Substitutions in an antibody against a mycobacterial tryptophanase

The target is a protein from Mycobacteriaceae annotated as tryptophanase, possibly a single domain of it.

Its sequence is: MVEPSSISDEDMAWLLVDAVNSCLTGYERTVIFVELGCGESYLVIKRILTALLSTRTPLPVAILSKLTGWLNGYAGSPEEPQLRMMLASLRLEQFATV

The starting antibody Fv is: VH: QVQLVQSGAEVKKPGASVKVSCKASGYTFTSNDSSWVRQAPGQGLEWMGVIVNPTITIYAQKLQGRVTMTTDTSTSTAYMELRSLRSDDTAVYYCARKPSGRKYVWGQGTTVTVSS VL: DIQMTQSPSSLSASVGDRVTITCRASEDVDDRVSWYQQKPGKAPKLLIYAADFLQTGVPSRFSGSGSGTDFTLTISSLQPEDFATYYCQQFYGSVTFGQGTKLEIK

The site comprises helical residues, including E10, W14, D18, T30, V31, F33 to C38 and L43, and the loop residues G39 and E40. Target residues carry no prefix, whereas H: and L: mark the antibody's heavy and light chains, each numbered sequentially. All structures and effects here come from prediction, and binding has not been measured. Each candidate is compared with the baseline, the best design so far.

The first candidate is H:S31L/H:V52T/H:I56K/H:I58A. H:S31 hydrogen-bonds to E10, while the other residues, all in CDR-H2, cover a hydrophobic patch formed by W14, F33, V34 and L36. It scores far below the baseline and has no reliable pose. Polar or shorter side chains probably cover this patch poorly.

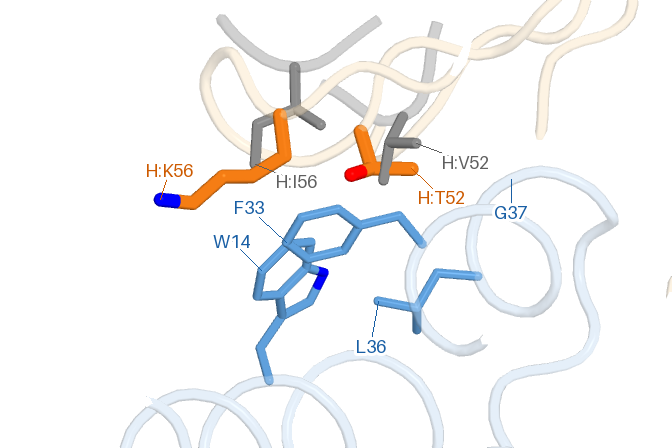
H:V52T and H:I56K beside W14, F33 and L36, with old side chains gray, new ones orange and target residues blue. Each close-up shows one of several predicted models, with close polar atoms joined by dashes; a bond that most other predictions lack is treated as absent in the text.

H:V52S/H:I56Y/L:F91V/L:G93W alters both chains. H:V52 and H:I56 share W14 and F33; in CDR-L3, L:F91 lies against E35, E40 and L43, and L:G93 grazes Y27, T30, V31 and V34. The candidate is predicted to bind much more weakly. Its placement is uncertain, but shrinking positions 52 and 91 may leave gaps.

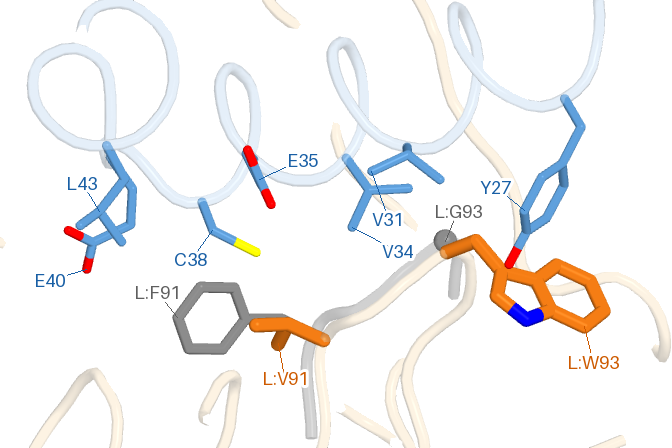
L:F91V and L:G93W, overlaid on the baseline pose, near V31, E35 and L43.

In H:S31R/H:V52N/L:A50Y/L:G93F, the heavy-chain substitutions affect contacts with E10 and the hydrophobic patch, and aromatic rings replace L:A50, which touches L43, and the glycine near V31. The result is far inferior by the score. No dependable pose emerges, though an amide seems a poor partner for W14 and F33.

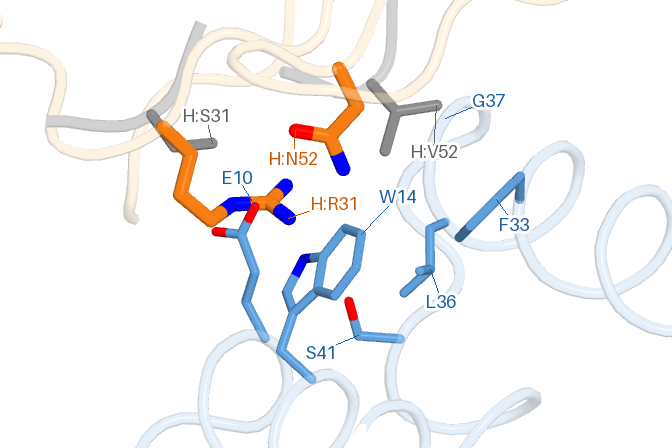
H:V52N and H:S31R, overlaid on the baseline pose, near E10, W14 and F33.

H:S31N/H:N53R/L:D31I replaces the serine bonded to E10, an asparagine that skims W14 and an aspartate with no steady contact. It is predicted to be roughly neutral, and the baseline stays. H:R53 lies against W14 and forms a salt bridge with D18, while L:I31 brushes L43. The E10 hydrogen bond disappears, as does packing by L:R32 on L43 and L:Y92 on V31, so gains and losses may cancel.

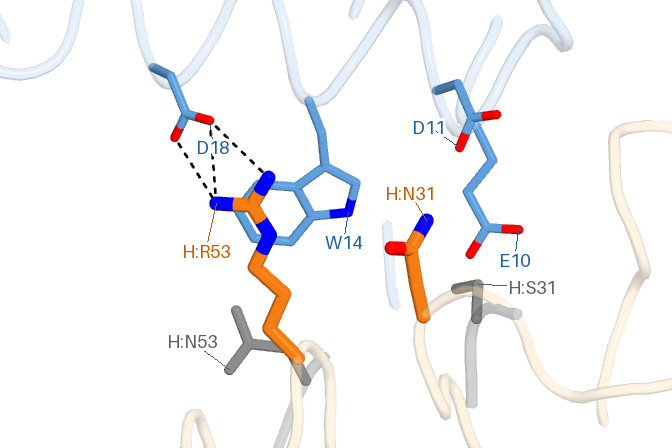
H:S31N and H:N53R near E10, W14 and D18, with the old binder overlaid on the new pose.

H:S31G/H:V52L/L:G93L removes the hydroxyl facing E10, lengthens the valine on W14, F33 and L36, and adds a side chain near V31. This is predicted to destabilize the complex greatly, leaving the pose unresolved. Leucine is still nonpolar, so shape may matter at H:52, although either other substitution could be responsible.

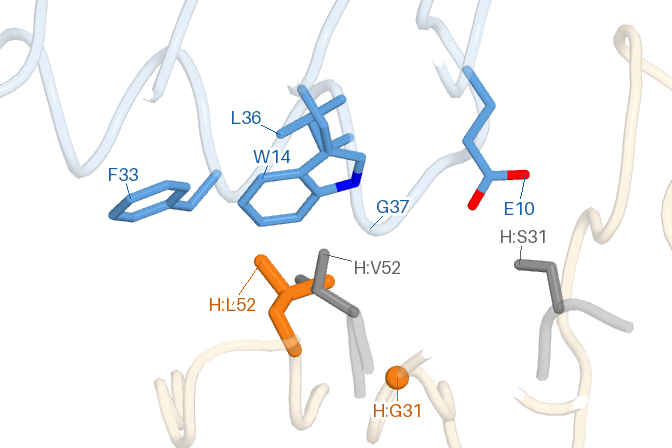
H:V52L and H:S31G near E10, W14, F33 and L36.

Next comes H:Y104R/L:R32Y/L:A50Y. H:Y104, in CDR-H3, rests on C38 and hydrogen-bonds to its backbone. L:R32 forms a salt bridge with E35 and, like L:A50, touches L43. The set is predicted to be very harmful. The model cannot place it reliably, but tyrosine lacks the charge that pairs with E35.

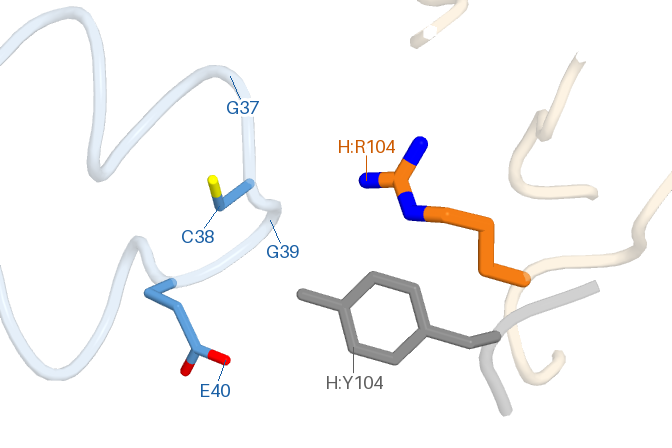
H:Y104R, overlaid on the baseline pose, beside C38 and G39.

H:S31K/H:I56L/H:I58L/L:Y92R changes the partner of E10, both isoleucines on F33 and the tyrosine on V31. It falls far below the baseline in score, with no trustworthy pose. Leucine branches differently from isoleucine and may fit F33 less well, and arginine would bring charge to nonpolar V31.

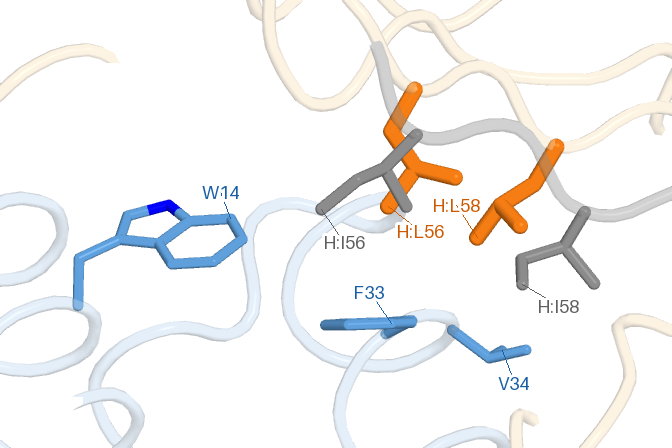
H:I58L and H:I56L against W14, F33 and V34.

H:S31K/H:V50P/H:V52I again replaces the serine at E10, along with the valines on G37 and the hydrophobic patch. Much weaker binding is predicted, and the pose is undetermined. Proline may distort the strand leading into CDR-H2, so the modest change to isoleucine cannot be judged alone.

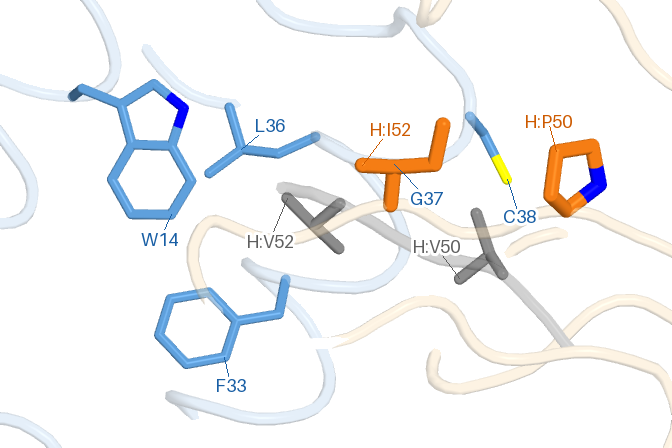
H:V52I and H:V50P near W14, F33, L36 and G37.

H:Y104S/L:R32K/L:F91S exchanges the tyrosine on C38, the arginine paired with E35 and the phenylalanine spanning E35, E40 and L43. The complex is predicted to be strongly destabilized. No pose is convincing; lysine keeps the charge, but serines probably cannot fill the space left by the rings.

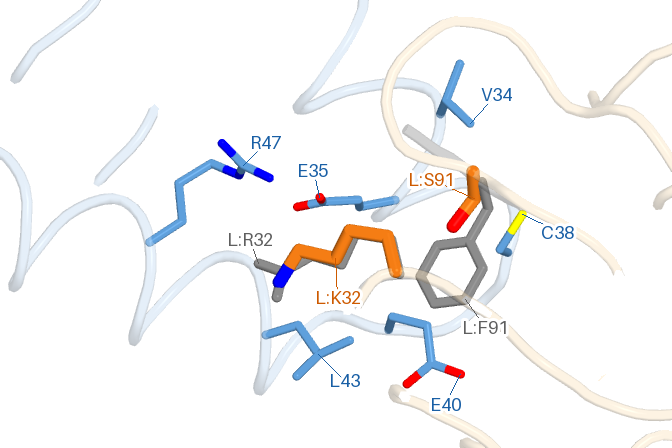
L:F91S and L:R32K, overlaid on the baseline pose, near E35, E40 and L43.

H:S31N/H:Y104D/L:F91Y/L:S94N revisits the contacts with E10, C38 and the E35 region, and replaces a serine that grazes V34. By the score it is much inferior, and its placement is unclear. H:S31N appeared in a neutral candidate, so suspicion falls on the others, perhaps the aspartate introduced near acidic E40.

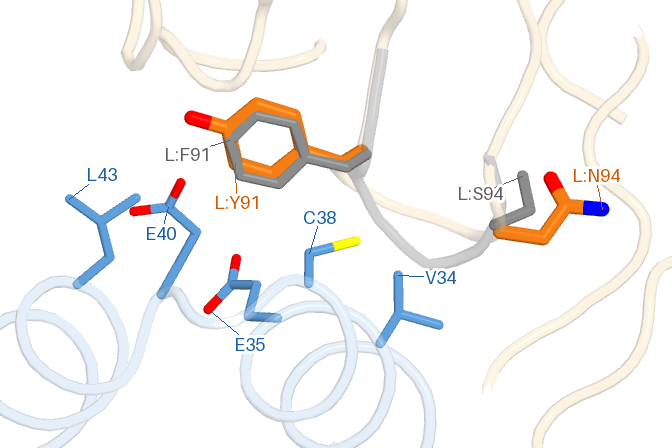
L:F91Y and L:S94N, overlaid on the baseline pose, near V34, E35 and E40.

H:S31R/L:F91N/L:G93S puts arginine opposite E10 and polar residues in place of the ring on L43 and the glycine near V31. It scores far below the baseline. Without a credible pose, lost aromatic packing is only a plausible explanation.

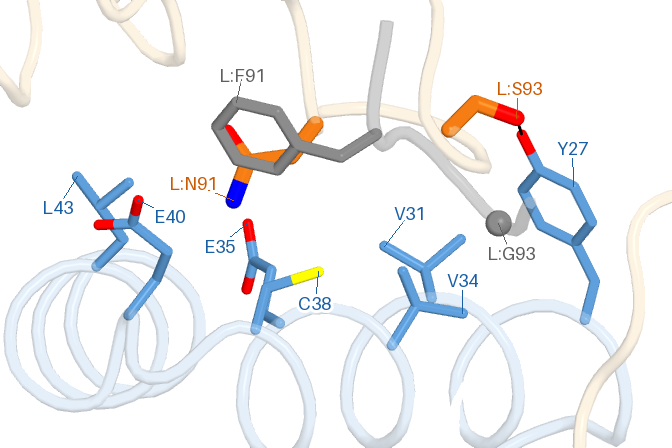
L:F91N and L:G93S near V31, E35, E40 and L43.

H:V50I/L:R32Q/L:Y92R/L:S94G changes residues that meet G37, E35, V31 and V34, respectively. It is predicted to bind far more weakly and finds no definite pose. Glutamine cannot form the salt bridge, and the extra methyl at H:50 may crowd G37.

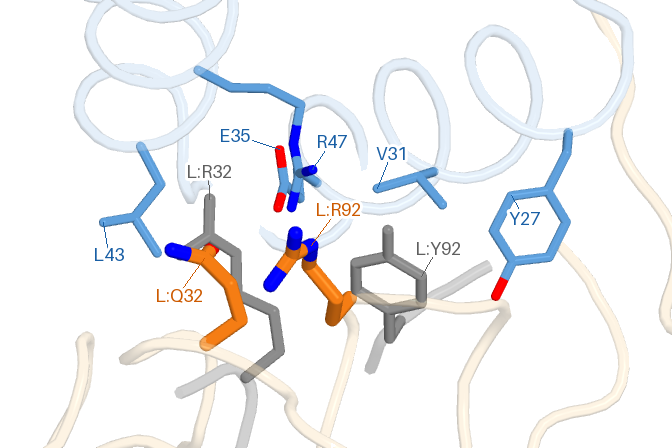
L:R32Q and L:Y92R near V31, E35 and R47.

H:D33S/H:I56V/L:F91L/L:G93F removes a negative charge near E10, shrinks the residues on W14 and L43, and enlarges the glycine near V31. It is plainly inferior by the score. H:S33 meets G37, L:L91 keeps the phenylalanine's partners, and L:F93 reaches Y27 and V31. However, H:V56 loses W14, and packing by L:R32, L:A50 and L:Y92 recedes. These losses seem to outweigh the gains, which include a salt bridge from L:D31 to K46.

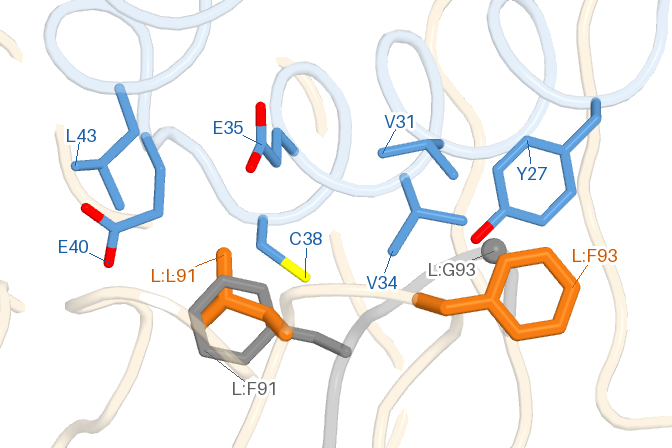
L:F91L and L:G93F among Y27, V31, E35 and L43.

H:D33N/H:K98H/H:G101A replaces the aspartate near E10, a lysine resting on G39 and a glycine with no steady contact. This candidate is predicted to bind more tightly and becomes the baseline. H:N33 lies lightly against L36, G37 and G39, H:H98 packs against C38, and H:A101 shows no steady contact here. Relief of repulsion from E10 may help, but H:D33S also removed that charge in a weaker-scoring candidate, and no substitution is isolated.

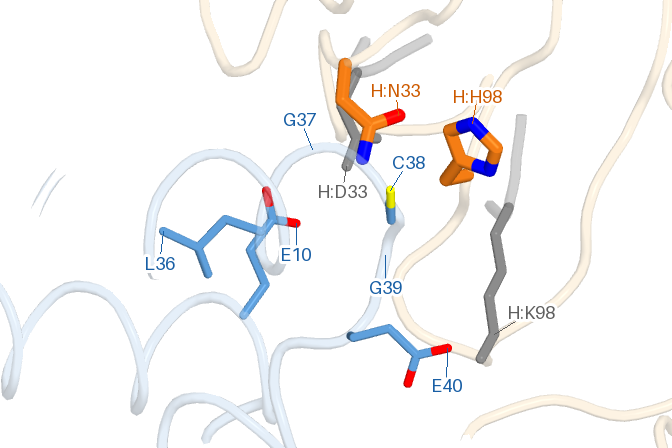
H:K98H and H:D33N near E10, G37, C38 and G39.

On this baseline, H:N53R/L:D31I/L:Q55A/L:Y92L changes the asparagine skimming W14, two residues without steady contacts and the tyrosine on V31. It scores clearly above the baseline and is carried forward. H:R53 again engages W14 and D18, L:I31 brushes L43, and L:L92 keeps V31 covered. H:I58 gains T30 and H:H98 bonds to the C38 backbone, although L:R32 packs less. H:N53R/L:D31I was earlier part of a neutral set, so any benefit probably depends on its companions.

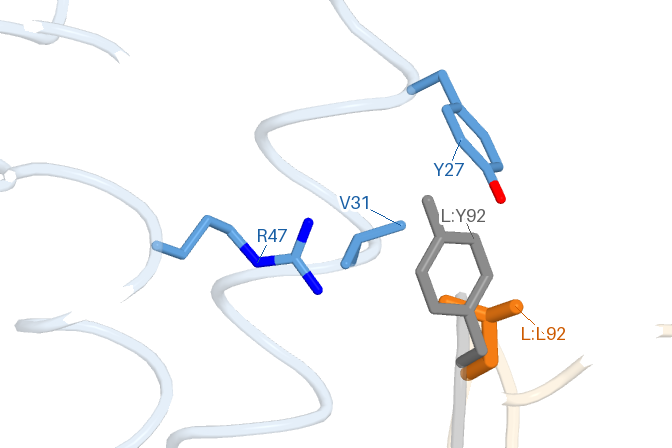
L:Y92L near Y27, V31 and R47.

H:R53V/H:I56F/H:A101N/L:F91M replaces the arginine paired with D18, the isoleucine on W14 and F33, an alanine now bonded backbone to backbone with G39, and the ring on E35, C38, E40 and L43. It is predicted to be very harmful. The pose shifts: the D18 bridge and G39 bond vanish, H:V52 and H:I58 leave F33, H:F56 leaves W14, and L:M91 keeps only C38 and E40. New hydrogen bonds to E40 and E79 apparently cannot compensate.

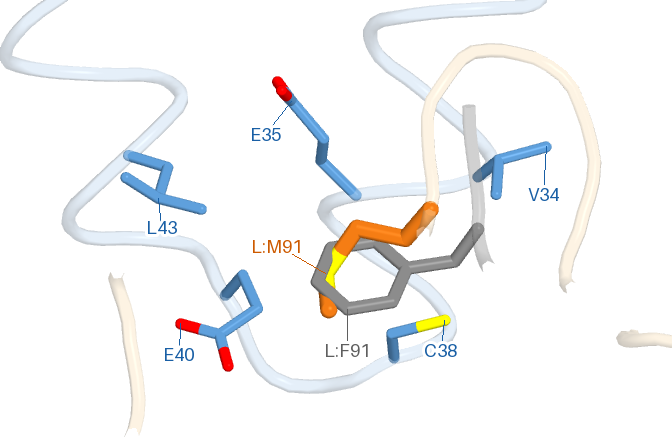
L:F91M near E35, C38, E40 and L43.

H:S31N/H:S34I/L:F53N changes a serine that now only grazes E10 and two residues without steady contacts. It is predicted to be harmless but no real gain, so the baseline stands. H:N31 skims E10, D11 and W14, and the other two remain off the target. H:R97 gains a salt bridge with E10, and the contacts do not explain why this brings no advantage.

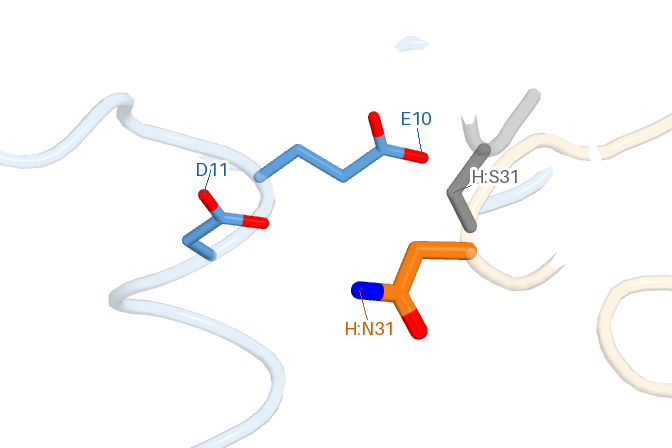
H:S31N beside E10 and D11.

The best design combines H:D33N/H:N53R/H:K98H/H:G101A with L:D31I/L:Q55A/L:Y92L. It scores far above the start, and its modelled interface is confident.

Its sequence is: VH: QVQLVQSGAEVKKPGASVKVSCKASGYTFTSNNSSWVRQAPGQGLEWMGVIVRPTITIYAQKLQGRVTMTTDTSTSTAYMELRSLRSDDTAVYYCARHPSARKYVWGQGTTVTVSS VL: DIQMTQSPSSLSASVGDRVTITCRASEDVDIRVSWYQQKPGKAPKLLIYAADFLATGVPSRFSGSGSGTDFTLTISSLQPEDFATYYCQQFLGSVTFGQGTKLEIK

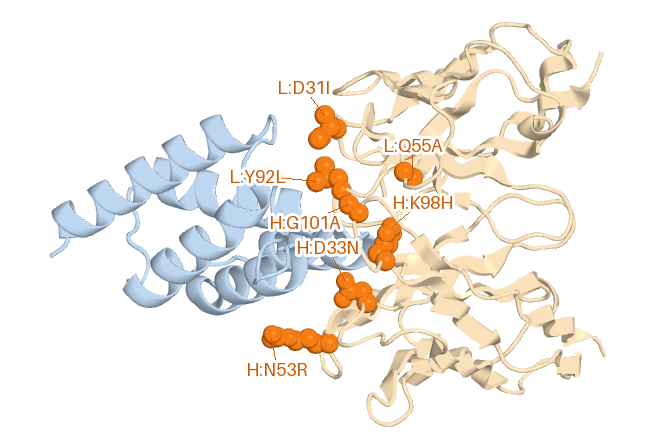
The final complex, with the target pale blue, the binder pale orange and side chains that differ from the start as orange spheres.

The predictions favor compact, branched hydrophobic residues, H:V52, H:I56 and H:I58, over the patch around W14 and F33, with H:R53 reaching D18 at its edge. They favor close backbone recognition from L36 to G39: H:N33, H:S35, H:H98 and H:A101 supply hydrogen bonds, and H:V50 rests on G37. On the light chain, they favor the ring of L:F91 across E35, C38, E40 and L43, the charge of L:R32 at E35, and a nonpolar contact from L:92 to V31.

They argue against a negative charge near E10, charged residues on the hydrophobic surfaces, and replacing H:V52, H:I56, L:R32, L:F91 or H:Y104, even conservatively where that was tried. Because every candidate combines several substitutions, these preferences remain inferences.